Target: alpha/beta fold hydrolase from Acetobacteraceae

Target sequence: MTLRFDPPAGTPHLPRLILLHGAACGPWIWGEGFAQRLAAAGHPCVAVTLHAATLSERVAAVRAVLEEGPALLVGHSLGALIAQRLLDDARVRGAALLAPVPPEGLWWSNAHLAASDPALWGEVARLTGSGEPSLALARGLFGPGMDQATAMIHAGRLRDESPAALMEAQMPQPVTPGWVHGRPVLVLGAEHDRLIPRDAMERCAGWHGVAARILPGTGHLLMLDAGWEAAADRISAWAPTG

Starting minibinder sequence: NEELRRQVIEVYDEITQLWNDMMEELADIEANSGDPEKDKAKVIKITAKKMEALDKEYSKLLKAIRQ

Predicted complex (target, then binder):
């Protein structure tokens, strides 16, 4: 299923954004105001469903949407890894990467999470099982400004993730740096991200020849967190207009 | 700088090859070992040490490119 968000009549004609959700999520994560704000700025937005078993199948699904025309990609977490794998596609005009899985994967990040926050690690690991969301998971996904009830509502919308996709996120992926073909890249991290460490975001940004920008007061699900407007506005300000 | 960019690509390729080598060894152990759990654990431990060194070099090069 694809969700579309069109600019109001009379807004600037800005490039189309394809919005790529992360693991255990769906296109719904963009529809709580985030995509609407980008559309109000003039960007037609297409939020795609990425639930195929492997990353390669998800990359192919985005290529099918790119047959409709060129776009900027906006990817979150695992969706940012998918966006990165598409930087060599001539129809991709650039990518905004939100809390990204870095090109080399998360092997070390998962080991550190298991050691430093075993309760959260247990909840993240359950995303491949059929468990109910917990307070530890809800707290781990958002910053301190997100109220607990709202965090639980969002965590309750998460679904089981493909074991193959989670395995692929641990390992290096074939990612062409953005500067190889002149693709602009924005990297936005979250200050309170418990899943993607600061140094992983900085390595991701470094691979693409840019600096990571860390949003204060936010957690991993920065498009849903308190203050989500800041991430949307940074994408609009960064987006190439030509 | 062109030289640093080339070096970071080379280290990334080494990281990729190390991962692929581990996966091949784990598959061979699963198919042929009399004690797969023990033999896999040894390979994973050796690979993790090598990966840690490459990750540190990768991070160092990426930081140098930004400076």
């Amino acid at each position: 299923m694809t969700l579309r968000f069109d600019p109001p009549a009379g807004t600037p004609h800005l490039p189309r954004l394809i919005l790529l959700h992360g693991a255990a999520c769906g296109p719904w994560i963009w529809g709580e105001g985030f995509a609407q704000r980008l559309a109000a700025a003039g960007h037609p937005c297409v939020a795609v469903t990425l639930h195929a078993a492997t990353l390669s199948e998800r990359v192919a699904a985005v290529r099918a949407v790119l047959e409709e025309g060129p776009a900027l990609l906006v990817g979150h977490s695992l969706g940012a890894l998918i966006a990165q794998r598409l930087l060599d596609d001539a129809r991709v005009r650039g990518a905004a990467l939100l809390a990204p899985v870095p090109p080399e994967g998360l092997w070390w990040s998962n080991a550190h999470l298991a050691a430093s926050d075993p309760a959260l690690w247990g909840e993240v690991a359950r995303l491949t099982g059929s468990g109910e969301p917990s307070l530890a998971l809800a707290r781990g996904l958002f910053g301190p400004g997100m109220d607990q009830a709202t965090a639980m509502i969002h965590a309750g919308r998460l679904r089981d993730e493909s074991p193959a996709a989670l395995m692929e996120a641990q390992m290096p992926q074939p990612v062409t740096p953005g500067w190889v073909h002149g693709r602009p890249v924005l990297v936005l991290g979250a200050e309170h991200d418990r899943l993607i460490p600061r140094d992983a975001m900085e390595r991701c940004a470094g691979w693409h020849g840019v600096a990571a920008r860390i949003l204060p007061g936010t957690g991993h699900l920065l498009m849903l967190d308190a203050g989500w407007e800041a991430a949307a506005d940074r994408i609009s300000a960064w987006a190439p207009t030509g | 700088n062109e030289e640093l960019r080339r070096q970071v690509i080379e280290v990334y390729d080494e990281i990729t090859q190390l991962w692929n080598d581990m996966m091949e060894e784990l598959a061979d152990i699963e198919a042929n070992s009399g004690d797969p759990e023990k033999d896999k654990a040894k390979v994973i431990k050796i690979t993790a040490k090598k990966m840690e060194a490459l990750d540190k070099e990768y991070s160092k090069l990426l930081k140098a490119i930004r400076q």

Every structure and outcome described here is computed, and none has been measured.

## Variant 1: Y12S + L62W

With Y12S + L62W in the binder, predicted binding is much weaker than for the starting design, which remains the incumbent. Binder Y12, in helix 1, lies against target P103, E104 and W207 and hydrogen-bonds to the backbone of P103 and Q173. Binder L62, in helix 2, rests on target R203, G206 and W207. The variant cannot be placed reliably, so its contacts are unknown. Serine removes a broad ring and tryptophan adds considerable bulk, and either could be responsible.

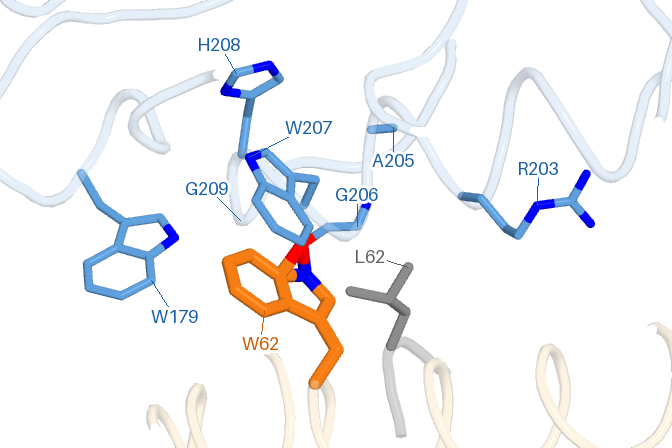
L62W near target R203, G206 and W207, with the old side chain in gray, the new one in orange and target residues in blue. Here and below, any dashes link polar atoms that lie close in one sampled model; only those that persist from model to model count as bonds in the text.

## Variant 2: V8Y

V8Y is strongly disfavored by the calculation. In the incumbent, binder V8 on helix 1 sets a compact hydrophobic side chain against target W207. The tyrosine variant yields no trustworthy model of the complex. A plausible reading is that the space beside W207 accommodates valine but not a long aromatic side chain.

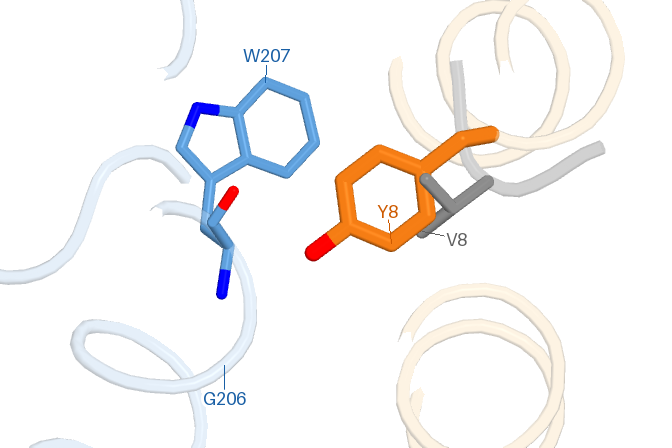
V8Y beside target G206 and W207.

## Variant 3: R5Y

R5Y comes out behind in the prediction. Binder R5, near the start of helix 1, lies on target W179, where arginine can offer both its aliphatic stem and a positive charge attracted to the indole ring. Tyrosine could in principle stack there, but the variant's position on the target is uncertain. The loss of charge or flexibility may be the cause.

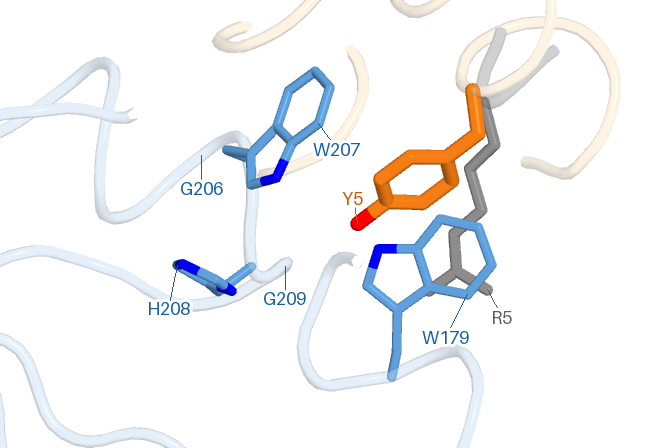
R5Y with target W179 and the stretch from G206 to G209.

## Variant 4: K40Q + M51H

K40Q + M51H leaves predicted binding about the same, and neither replacement is kept. Both lie in binder helix 2. Position 40 has no consistent contact with the target as either lysine or glutamine. Binder M51 touches target W108, and histidine preserves that contact while adding a hydrogen bond to it. The new bond may only repay the cost of putting a polar group at the interface, though the replacements are not tested separately.

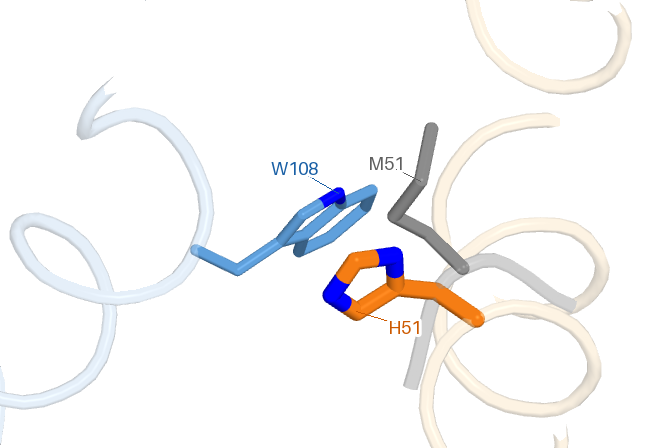
M51H next to target W108.

## Variant 5: R5L

The replacement R5L is predicted to destabilize the complex severely. The incumbent's contact between binder R5 and target W179 has no dependable counterpart, because the variant does not settle into a credible binding mode. Leucine is hydrophobic but shorter and uncharged. Together with R5Y, this suggests that W179 is better served by a long, positive side chain than by hydrophobic surface alone.

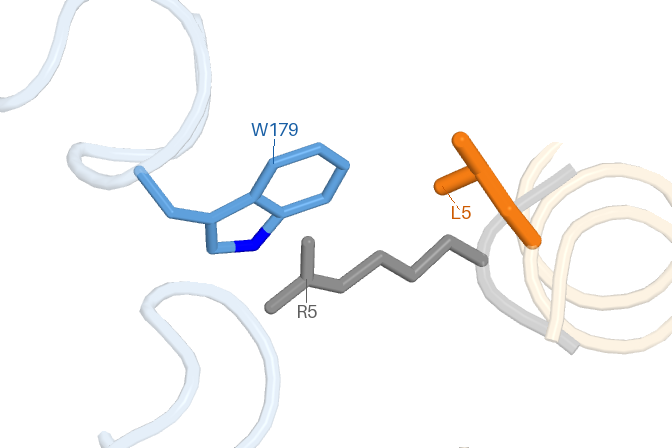
R5L beside target W179.

## Variant 6: Y12F

With Y12F, predicted binding is much stronger, and this variant becomes the incumbent. Removing the hydroxyl from binder position 12 gives up the hydrogen bonds to the backbone of target P103 and Q173. The ring still meets target P103, E104 and W207, and now reaches P172 too. Elsewhere, binder T16 gains contact with target P172, binder W19 with target M167, and binder M51 with target W107.

A buried hydroxyl must shed its water and meet strict bonding geometry. The wider contacts suggest that, without it, the binder seats more closely against this patch of prolines and tryptophan.

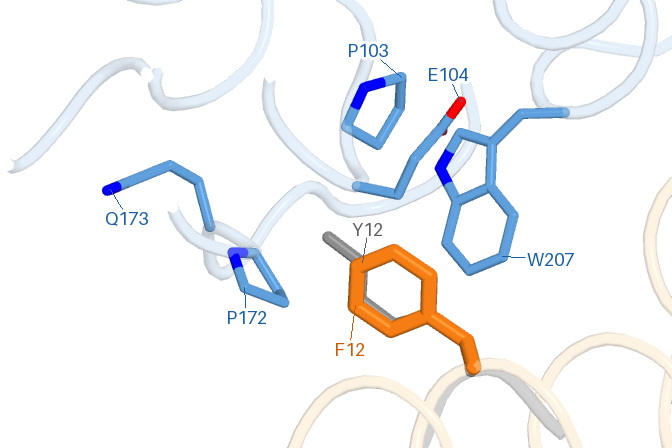
Y12F among target P103, E104, P172, Q173 and W207.

## Variant 7: R5K + F12L

R5K + F12L falls far behind the incumbent in the prediction. The replacements affect binder R5, on target W179, and binder F12, among target P103, E104, P172 and W207. No reliable arrangement emerges for the variant. Lysine retains length and charge, whereas leucine gives up a flat ring that spans the patch. That makes F12L the likelier cause on chemical grounds, but this pair alone cannot establish it.

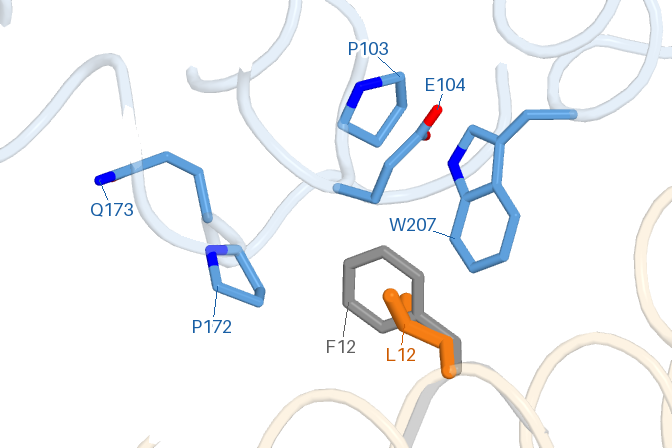
F12L with target P103, E104, P172, Q173 and W207, the variant laid onto the earlier design's pose.

## Variant 8: W19Y

W19Y is computed to be unfavorable. Binder W19, in helix 1, covers target W107, M167, M171 and P172, and tyrosine keeps all of these except M167. Binder L18 picks up target W107, while binder Y58 loses target E104. The smaller ring probably covers this broad nonpolar surface less fully than the indole does.

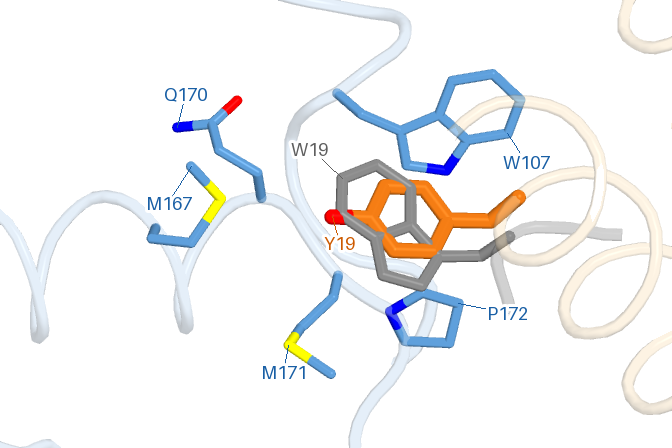
W19Y against target W107, M167, Q170, M171 and P172.

## Variant 9: D55L

D55L is predicted to stabilize the complex and is carried forward in the new incumbent. Binder D55, in helix 2, forms a salt bridge with target R203. Leucine gives this up and rests against target W108, while binder M51 loses touch with target W107.

An exposed salt bridge is often worth little, and in the starting model this aspartate also sits near the like charge of target E104. Hydrophobic contact with a tryptophan, perhaps with some relief of repulsion, appears to be the better trade.

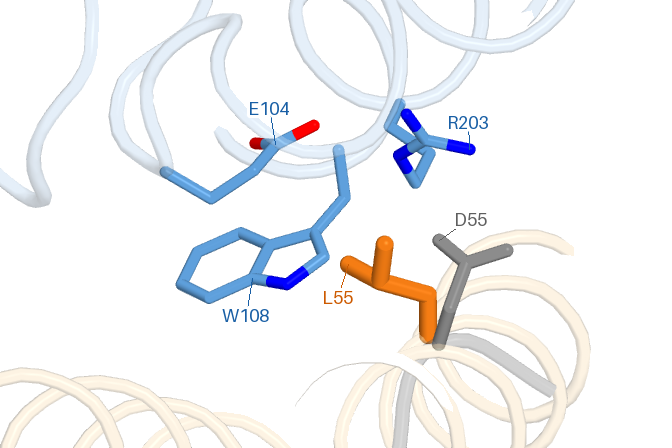
D55L among target E104, W108 and R203.

## Variant 10: R5K

R5K on its own makes no appreciable difference in the calculation, so the incumbent keeps arginine. Binder K5 lies on target W179 just as R5 does, consistent with a site that accepts either long, positive side chain. This also points to F12L as the damaging replacement in variant 7, although the background now includes D55L.

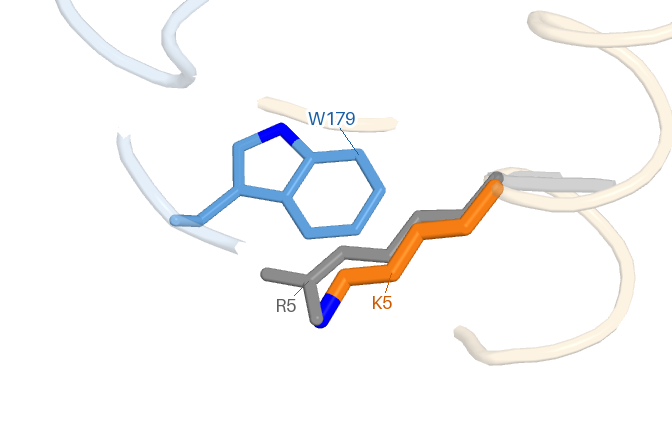
R5K beside target W179.

## Variant 11: S59Q

S59Q comes out level with the incumbent in the prediction and is not adopted. Binder S59, in helix 2, touches target R203, and glutamine adds a hydrogen bond to the same residue. A bond between flexible surface side chains competes with water and restricts their motion, which may explain the lack of gain.

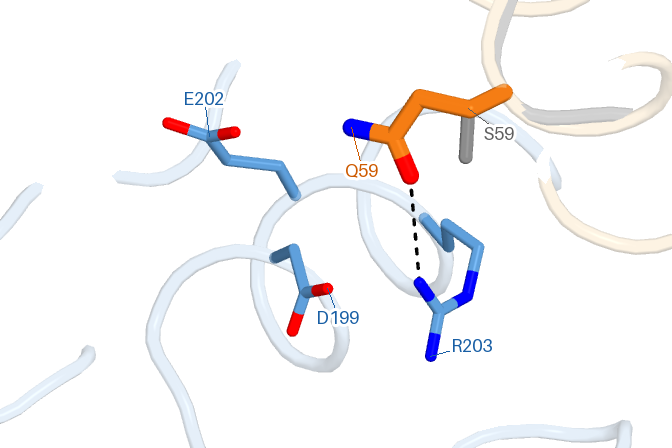
S59Q near target D199, E202 and R203.

## Variant 12: I9F + L62Q

I9F + L62Q is favored by the calculation, and both replacements enter the incumbent. In binder helix 1, I9 touches target W207, and phenylalanine extends that contact to P177 and W179. In helix 2, binder Q62 retains the leucine's contacts with target R203 and G206 and adds a hydrogen bond to the R203 backbone. Binder T47 and A48 gain target W107, binder L55 gains target R203, and binder R66 loses target A211.

An aromatic ring suits a hollow lined by proline and tryptophans, and an amide suits accessible backbone. Either or both could account for the gain.

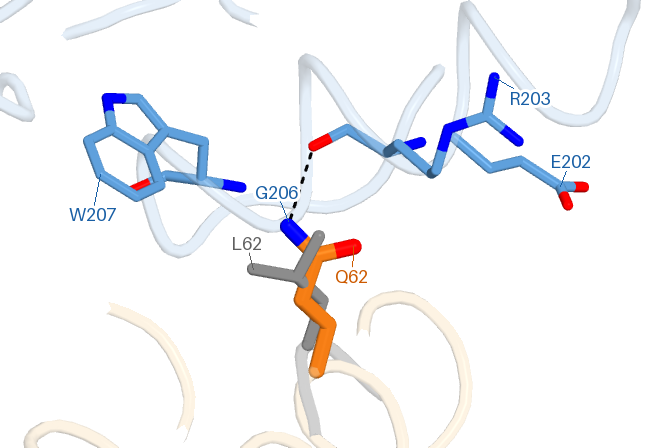
L62Q with target E202, R203, G206 and W207.

## Variant 13: I15Y

Predicted binding is far weaker with I15Y. Binder I15, in helix 1, only grazes target E104 and P172. Tyrosine engages both more fully, but the binder shifts on the target. Binder T47 loses target W107, binder M51 loses target W108, and binder Q62 loses its hydrogen bond to the target R203 backbone. The ring seems to act as a wedge, gaining local contact at the expense of helix 2.

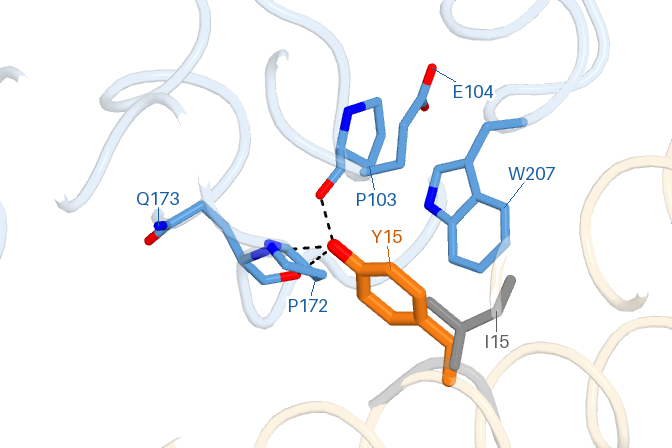
I15Y near target P103, E104, P172, Q173 and W207, with the old binder laid onto the new pose.

## Variant 14: Q62Y

Q62Y is computed to be highly unfavorable. Binder Y62 still touches target R203 and G206 and also reaches E202, with the hydrogen bond moving from the R203 backbone to that of E202. Binder Y58 now bonds to the target R203 backbone, while binder T16 loses target P172. These exchanges do not readily explain so large a loss. Bulk at position 62 may disturb the fit, which would also agree with the variant containing L62W.

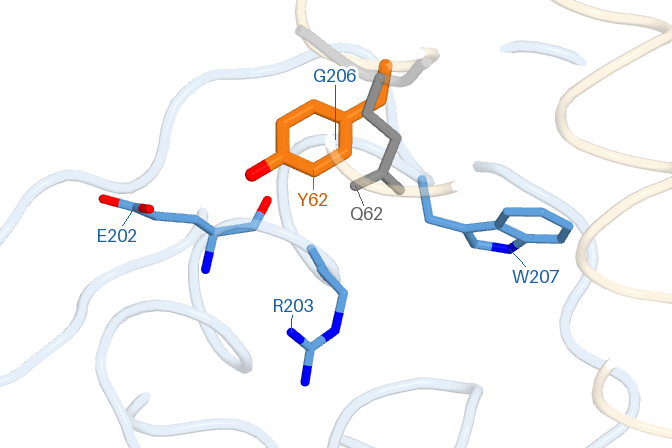
Q62Y with target E202, R203, G206 and W207.

## Variant 15: M22W

The calculation disfavors M22W. Binder position 22, in helix 1, meets target W107 as either methionine or tryptophan, so the contacts do not explain the result. Flexible methionine may simply adapt to the target's ring more easily than a rigid indole.

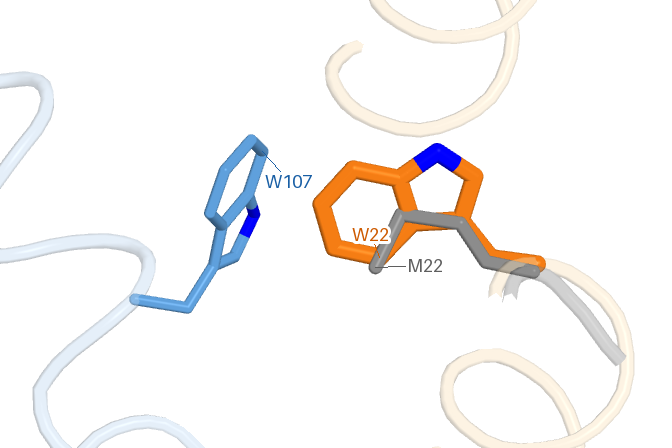
M22W against target W107.

## Variant 16: I15H

I15H is predicted to destabilize the complex greatly, and the incumbent stands. Binder I15 makes only slight contact with target E104 and P172, and with histidine there the binder has no convincing placement. As with I15Y, a rigid ring bearing polar atoms appears to fit poorly, so a light contact need not mean spare room.

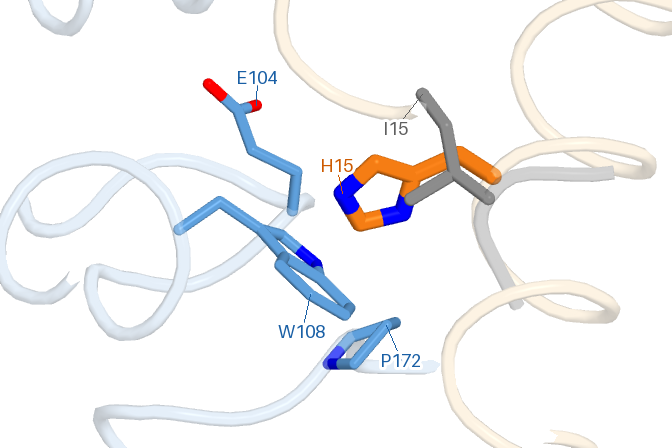
I15H near target E104, W108 and P172.

## The resulting design

The best design overall is variant 12, which carries I9F + Y12F + D55L + L62Q. Its predicted binding is much stronger than that of the starting design, and its interface is modelled with confidence.

Final sequence: NEELRRQVFEVFDEITQLWNDMMEELADIEANSGDPEKDKAKVIKITAKKMEALLKEYSKLQKAIRQ

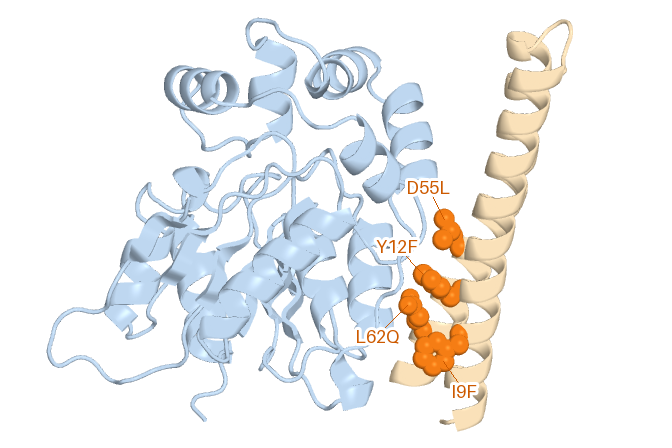
The whole final complex, with the target in pale blue, the binder in pale orange and the side chains that differ from the start as orange spheres.

## What the target wants

The predictions favor close, largely hydrophobic coverage of the target's tryptophans and neighboring prolines. On binder helix 1, they favor phenylalanine at 12 among target P103, E104, P172 and W207, and tryptophan at 19 across target W107, M167, M171 and P172. Position 5 is best as arginine or lysine against target W179, and compact V8 suits target W207.

On binder helix 2, I44, T47, A48, M51 and E52 line target W107 and W108, Y58 lies on target R203 and W207, and leucine is preferred to aspartate at 55. Binder F9, reaching target P177, W179 and W207, and binder Q62, bonded to the target R203 backbone, are favored as a pair.

The predictions argue against large rings at binder positions 8, 15, 22 and 62, smaller side chains at 19 and probably 12, and uncharged replacements at 5. Extra hydrogen bonds at 51 and 59 bring no evident benefit, and the design is predicted to do better without the hydroxyl at 12 or the salt bridge at 55. A polar contact is worth keeping only when it also suits the surrounding fit.